Student: The target is ornithine cyclodeaminase from Lawsonella clevelandensis.

Target sequence: MRILSFNTIDSFARNHLEAATMVEWVEDALTHKQEAILPAKTEVDLDERLLGCPGTGFYDVMPAIVPHLGIAGTKLVDGFPQRSPSVAAEITVTDLATGELLALVDGTWITAWRTGAVAAHSALTFANTHPTTNAHAVTNARPTDGSSSNGSPTDGSSADSNYADMQRIGIVGLGNTAVTFLHIMASAHPERFYEVTVLQYKDQHERFAERFTGFPNVVLPICAS

Starting binder: MIKISKEVKFVLEVLRLLGKDALEARDKDEKEYQKYRNAFKFQYHGGKGAIDYEKYKGLIDEDDVEKVYKIIDEELEEIE

A model of the two together, with the target as the first chain:
């Protein structure tokens, strides 16, 4: 059995894990979902009486059988108000053929980045199926009125490529999932340009924008303060 | 009067297209159906705070892609 800590997973991910690979893992899981056995989670609420302190917590267990990978697994995720960070997770990985426990894996990193990867896969699934669709239904009617509509082909300039590849993204809530999602999108497809609109909640949009100054393919319109 | 921002309309249009893709794949290509259904489900959960959640509350089962798609399609036609 191997024990994989948060620091081990985080170091591996930073040094060896490509964002595109995380998206591919999400698609692999989705396309084999009918073969998997994915029971509903078991949840225990932890109230102040049980905890002996102010606040609430939870204790959740999620088993899975994943035949196409030859594994069985269980995720334990819990929240304790006196712990910092309050939420932590552990994942067991068992060999489905032998019943041997192969690994105990820290689930904290995986929980955050898996959620972002699911969001990214969803957005990429839409973008790949509808590459020319924009949220400008009125504006889309206007391109048919353009002077070049009479069969002048685009010469394939880099400017035309940039415009054709622009994706518009709306983000509600600027929590950890929004950060992991946009990191995955920008890293997995550096050839695509993302115009990101965020709803203003106090100063959160400025802190969010600062995290993406190193991504030339991410455009955050300035929200006038 | 400010009920329908361009962001809300964009969310509804994305949901309509993903719902249509899922319904077209259903009973024809299970792998494609699961991809589009998951994308629809994720965008629905992420977008329902921006769209009037009370209007969709009776349709909380996101596994009922067809019902949610029909309501979204009708709502977009009413806006237009």
């Amino acid at each position: 059995m191997r024990i994989l800590s948060f620091n081990t997973i985080d170091s591996f991910a930073r040094n060896h894990l490509e964002a595109a690979t995380m998206v591919e893992w999400v698609e692999d899981a989705l396309t084999h979902k009918q073969e998997a056995i994915l029971p509903a989670k078991t949840e225990v609420d932890l109230d102040e009486r049980l905890l002996g302190c102010p606040g609430t917590g939870f204790y959740d267990v999620m088993p899975a059988i994943v035949p196409h990978l030859g594994i069985a697994g269980t995720k334990l995720v819990d929240g304790f108000p006196q712990r910092s960070p309050s939420v932590a997770a552990e994942i067991t990985v068992t060999d489905l053929a032998t019943g041997e426990l192969l690994a105990l894996v820290d689930g904290t990193w995986i929980t955050a980045w898996r959620t972002g990867a699911v969001a990214a896969h969803s957005a990429l699934t839409f973008a790949n199926t509808h590459p020319t669709t924009n949220a400008h239904a009125v504006t889309n009617a206007r391109p048919t009125d353009g002077s070049s509509s009479n069969g002048s082909p685009t010469d394939g300039s880099s400017a035309d490529s940039n415009y054709a590849d622009m994706q518009r993204i709306g983000i509600v809530g600027l929590g950890n999932t929004a950060v992991t999602f946009l990191h995955i999108m920008a890293s997995a497809h550096p050839e695509r340009f993302y115009e990101v609109t965020v709803l203003q909640y106090k100063d959160q949009h400025e802190r969010f924008a600062e995290r993406f100054t190193g991504f030339p393919n991410v455009v955050l319109p300035i929200c006038a303060s | 009067m400010i009920k329908i921002s361009k962001e809300v309309k964009f969310v509804l249009e994305v949901l309509r297209l993903l719902g249509k893709d899922a319904l077209e794949a259903r009973d024809k290509d299970e792998k494609e159906y699961q991809k589009y259904r998951n994308a629809f489900k994720f965008q629905y959960h992420g977008g329902k705070g921006a769209i009037d959640y009370e209007k969709y509350k009776g349709l909380i089962d996101e596994d009922d892609v067809e019902k949610v798609y029909k309501i979204i399609d009708e709502e977009l036609e009413e806006i237009e």

Tutor: All structures and outcomes here are computed, and no experiment backs them.

Student: What happens with K to R at position 6, F to N at position 10 and N to S at position 38?

Tutor: Predicted binding is improved, and all three edits carry forward. On the binder's first helix, F10 lay against target A135. N10 keeps that contact and adds H136, hydrogen bonding to its backbone, so a polar amide may suit this loop. Position 6 has no lasting contact either way, and position 38, on the second helix, still meets target L30. The binder also shifts, gaining contacts with target A135, A137 and T139 and losing one with T31, so no single edit earns the credit.

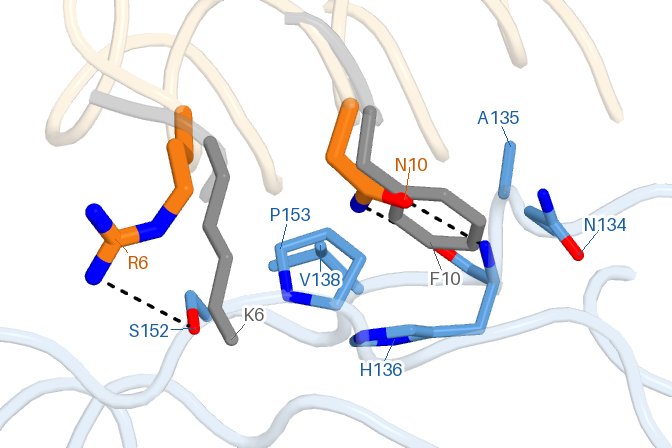
F to N at position 10 and K to R at position 6 near target A135 and H136, with the old binder laid onto the new pose, old side chains gray, new ones orange and target residues blue. These views use one predicted model apiece and draw its polar contacts as dashes; the text follows the consensus of the predictions, so the two can differ.

Student: What about Y to P at position 36, A to S at position 39 and Q to W at position 43?

Tutor: This design is far inferior by the score, with no reliable placement on the target. All three sit in the second helix. Y36 hydrogen bonded to target T129, A39 nestled against S122 and T125, and Q43 bonded to S122 and the V138 backbone. Proline may disrupt the helix, and tryptophan cannot reproduce glutamine's bonds, but their effects are not separated.

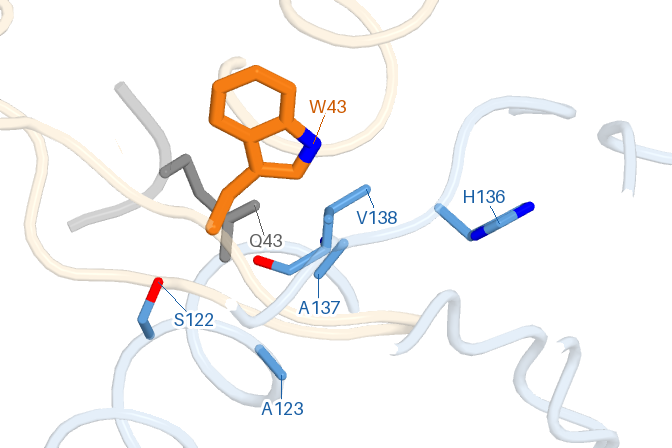
Q to W at position 43, laid onto the earlier pose, near target S122, A137 and V138.

Student: And V to I at position 11 with L to Q at position 17?

Tutor: The predicted effect is strongly negative. Binder V11 only grazed target V138, while L17 rested against F126 and H130. The new arrangement is uncertain. Glutamine probably suits those rings less than leucine does, though the larger I11 could also contribute.

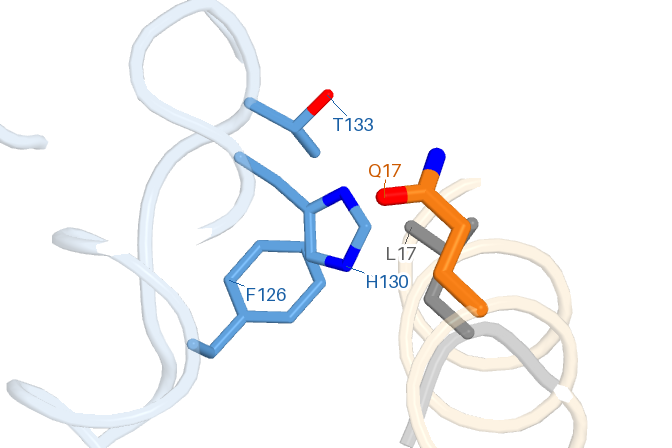
L to Q at position 17 near target F126, H130 and T133.

Student: What does D to I at position 21 do?

Tutor: It makes a much poorer predicted binder, whose position is left unresolved. D21, on the first helix, hydrogen bonded to target H130. Isoleucine's side chain cannot, and as this is the only edit, that polar link appears important.

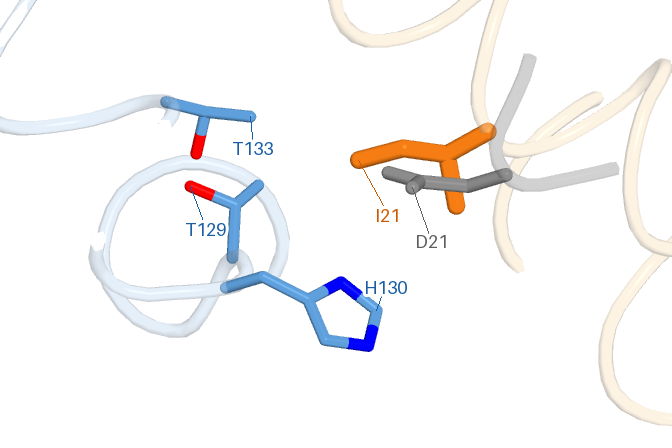
D to I at position 21 near target T129, H130 and T133.

Student: Suppose we take R to W at position 6, L to F at position 18 and D to R at position 21?

Tutor: Predicted binding is sharply reduced, and no dependable complex emerges. Binder R6 had no regular partner, L18 touched target F126, and D21 bonded to H130. Losing aspartate again is a plausible cause, but either new aromatic ring might also fit badly.

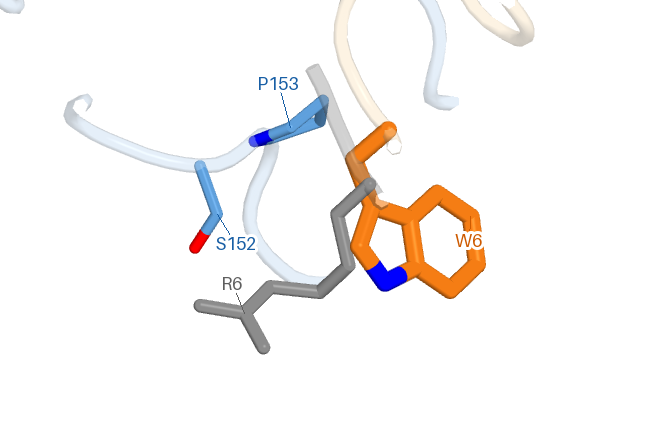
R to W at position 6, laid onto the earlier pose, near target S152 and P153.

Student: How about E to P at position 30 and Q to Y at position 34?

Tutor: That design is superior by the score and becomes the best design so far. Early in the second helix, P30 touches target Q34 as the glutamate did. The binder's own Q34 only brushed target L30 and K33, whereas Y34 lies against target K33 and Q34. The ring may offer those long side chains a broader surface, and proline is often tolerated near a helix's start. Either could help, even though the binder moves and loses its links to target T139 and the V138 backbone.

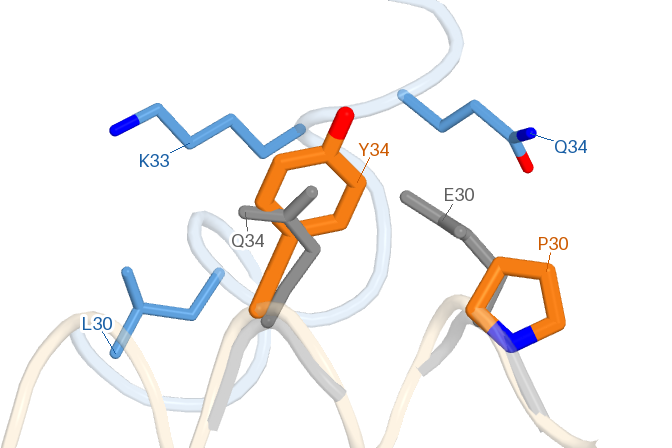
Q to Y at position 34 and E to P at position 30 near target L30, K33 and Q34.

Student: What comes of K to I at position 41?

Tutor: A large negative predicted effect, with no trustworthy binding position. K41, in the binder's second helix, had no persistent contact with the target, so the contacts do not explain this.

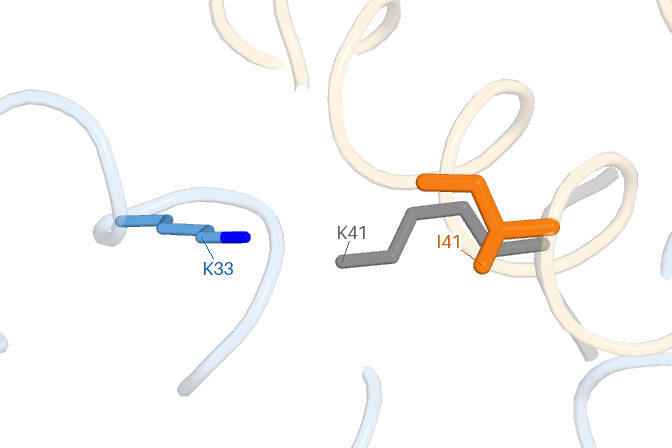
K to I at position 41 near target K33.

Student: And K to Y at position 35?

Tutor: The result is a far poorer predicted binder. Binder K35 stretched along target E27, H121 and T125, and with tyrosine the docking becomes uncertain. A flexible, positive side chain probably suits the space beside acidic E27 better than a rigid ring does.

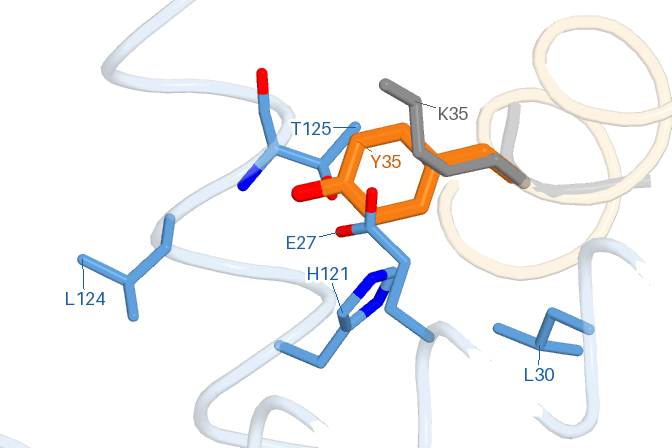
K to Y at position 35, laid onto the earlier pose, near target E27, H121 and T125.

Student: What about K to R at position 31, Q to N at position 43 and G to K at position 46?

Tutor: By the score, this is greatly inferior. Yet binder R31 keeps lysine's contact with target T31 and adds hydrogen bonds to its backbone and to H32. N43 preserves the bond to target S122, and K46 meets T139, which glycine only skimmed. These contacts do not account for the drop, and they show that extra bonds need not improve a prediction.

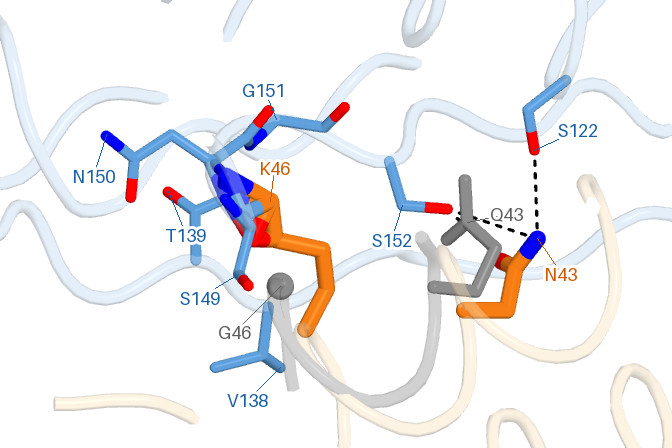
G to K at position 46 and Q to N at position 43 near target S122, V138 and T139.

Student: How does G to E at position 49 fare?

Tutor: It gives a better predicted binder, so the edit stays. G49, in the second helix, made no consistent contact, while E49 reaches target V172. The binder shifts, F42 regains target T139, and Q43 recovers its bond to the V138 backbone. Glutamate may help both through its reach and by favoring a helix more than glycine does.

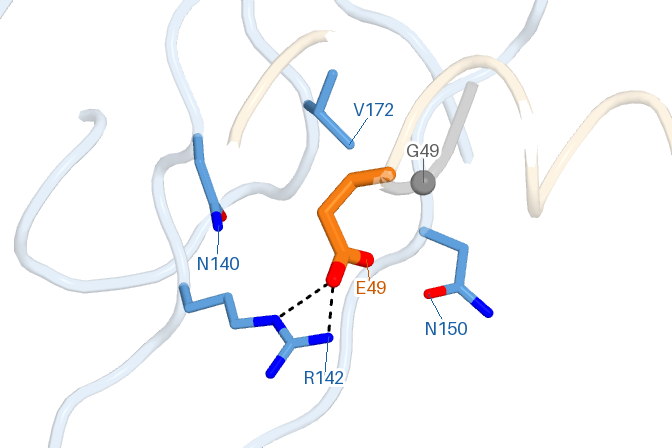
G to E at position 49 near target N140, R142 and V172.

Student: What of E to K at position 7, K to S at position 35 and Y to S at position 53?

Tutor: Predicted binding is heavily reduced, and the placement is doubtful. Binder E7 sat near the like charge of target D155 but also bonded to the G156 backbone. K35 touched target H121 and T125, and Y53 touched P153 and Q200. Two short serines likely give up too much surface, whatever the charge reversal offers.

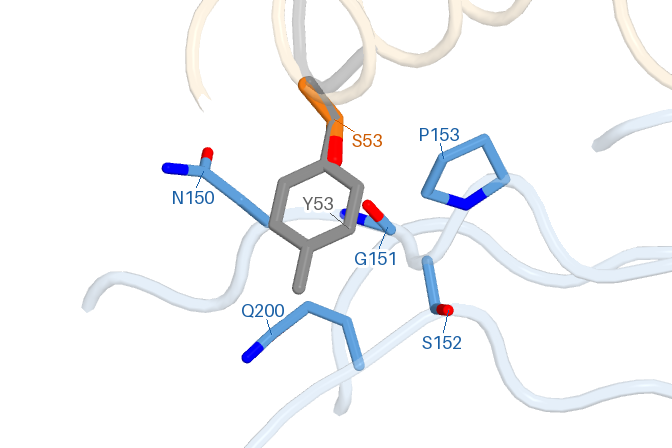
Y to S at position 53, laid onto the earlier pose, near target P153 and Q200.

Student: And K to L at position 31?

Tutor: Here the predicted effect is markedly negative, with no settled binding arrangement. Binder K31 leaned on target T31. Leucine loses its charge and reach, but arginine retains both and also appeared in a much poorer design, so the preference may be for lysine itself.

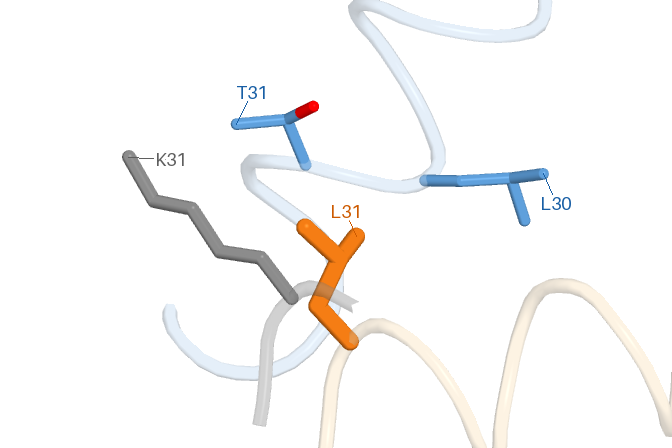
K to L at position 31 near target L30 and T31.

Student: What follows from L to D at position 17 and Y to N at position 53?

Tutor: The design is much inferior by the score and cannot be placed with confidence. Binder L17 covered target F126 and H130, and Y53 met P153 and Q200. Both become smaller and more polar, plausibly weakening two separate patches, though neither edit is tested alone.

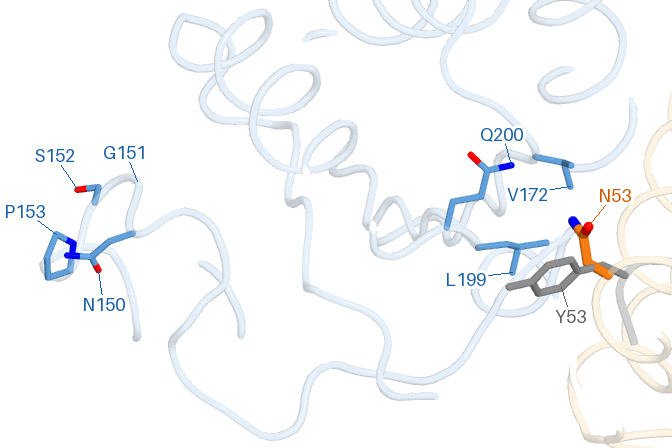
Y to N at position 53 near target P153, L199 and Q200.

Student: What about A to S at position 50?

Tutor: Predicted binding is reduced. Binder A50 lightly touched target P153 and V172, while S50 has no stable partner. The binder shifts: K35 gains target E27, but N10 no longer rests against H136, nor E13 against A135. A hydroxyl may be less welcome than a plain methyl beside these nonpolar residues.

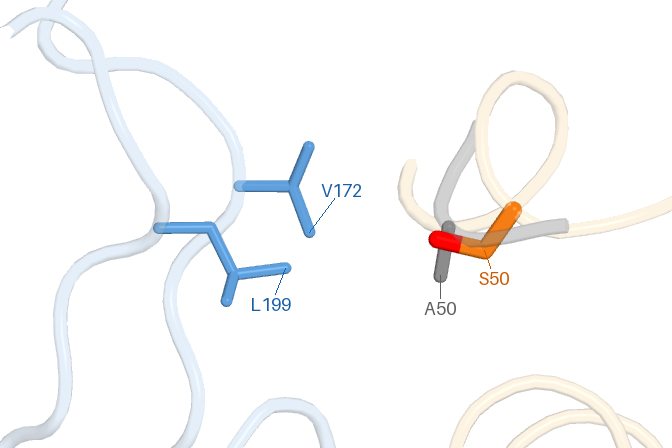
A to S at position 50 near target V172 and L199.

Student: And S to H at position 38?

Tutor: The predicted effect is positive, making this the best design so far. Serine touched target L30, and histidine spans both L30 and V118, suggesting that its ring fills room between them. Elsewhere, binder E49 gains target N140, and binder E32 comes near the like charge of target E27 without cancelling the gain.

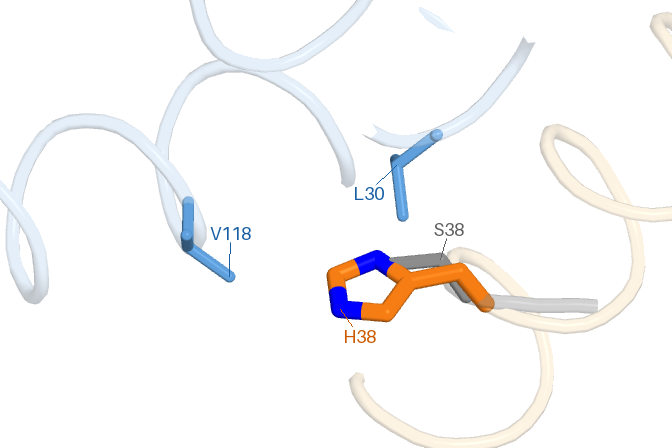
S to H at position 38 near target L30 and V118.

Student: What happens with N to T at position 10, L to W at position 17 and H to W at position 38?

Tutor: This is a much poorer predicted binder, with no credible fit. The edits replace N10's partnership with the target H136 backbone, L17's with F126 and H130, and H38's with L30 and V118. Threonine may fall short or the tryptophans may crowd their sites, but the cause is not isolated.

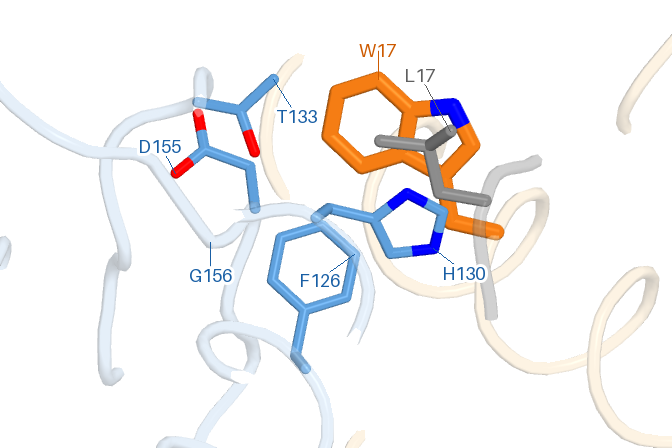
L to W at position 17 near target F126, H130 and T133.

Student: And R to Y at position 6 with F to L at position 42?

Tutor: Predicted binding is essentially unchanged, so neither edit is kept. Binder Y6 meets target H136 where arginine had no partner. L42 retains phenylalanine's contacts with target V118 and S122 but loses A119, and E49 gains R142. The edits may be individually neutral or may offset each other.

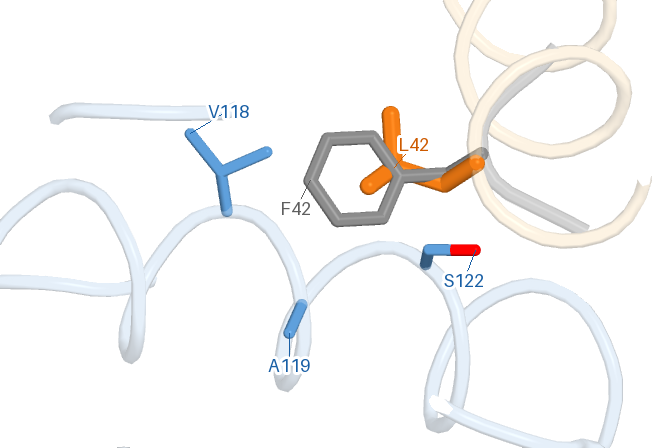
F to L at position 42 near target V118, A119 and S122.

Student: Which design comes out best overall?

Tutor: The one that adds H38 to the accumulated R6, N10, P30, Y34 and E49. It is a far better predicted binder than the start, with a confidently modelled interface.

Final binder: MIKISREVKNVLEVLRLLGKDALEARDKDPKEYYKYRHAFKFQYHGGKEAIDYEKYKGLIDEDDVEKVYKIIDEELEEIE

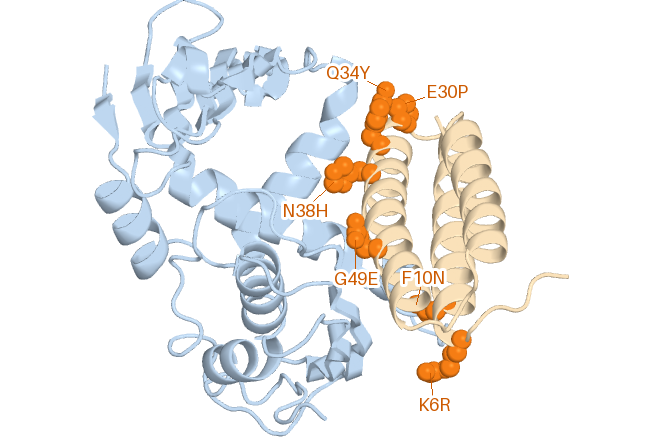
The final complex, with the target pale blue, the binder pale orange and side chains that differ from the start as orange spheres.

Student: What does this target want from a binder?

Tutor: On the first helix, the predictions favor nonpolar V14, L17 and L18 against target F126, flanked by hydrogen bonding side chains: N10 to the H136 backbone and D21 to H130.

On the second, they favor lysines at 31 and 35, the latter pairing with target E27, and rings at 34 and 38, beside target K33 and L30 respectively. Y36, small A39, hydrophobic F42 and polar Q43 line the target stretch from V118 to T129. Further along, E49 forms a salt bridge with target R142, while Y53 and Y56 meet Y201. Several of these preferences rest only on grouped edits or modelled contacts.

The clearest things to avoid, each tested alone, are isoleucine at binder position 21 or 41, leucine at 31, tyrosine at 35 and, less severely, serine at 50. Replacing L17 or Y53 also looks risky for predicted binding, though those edits always came with others.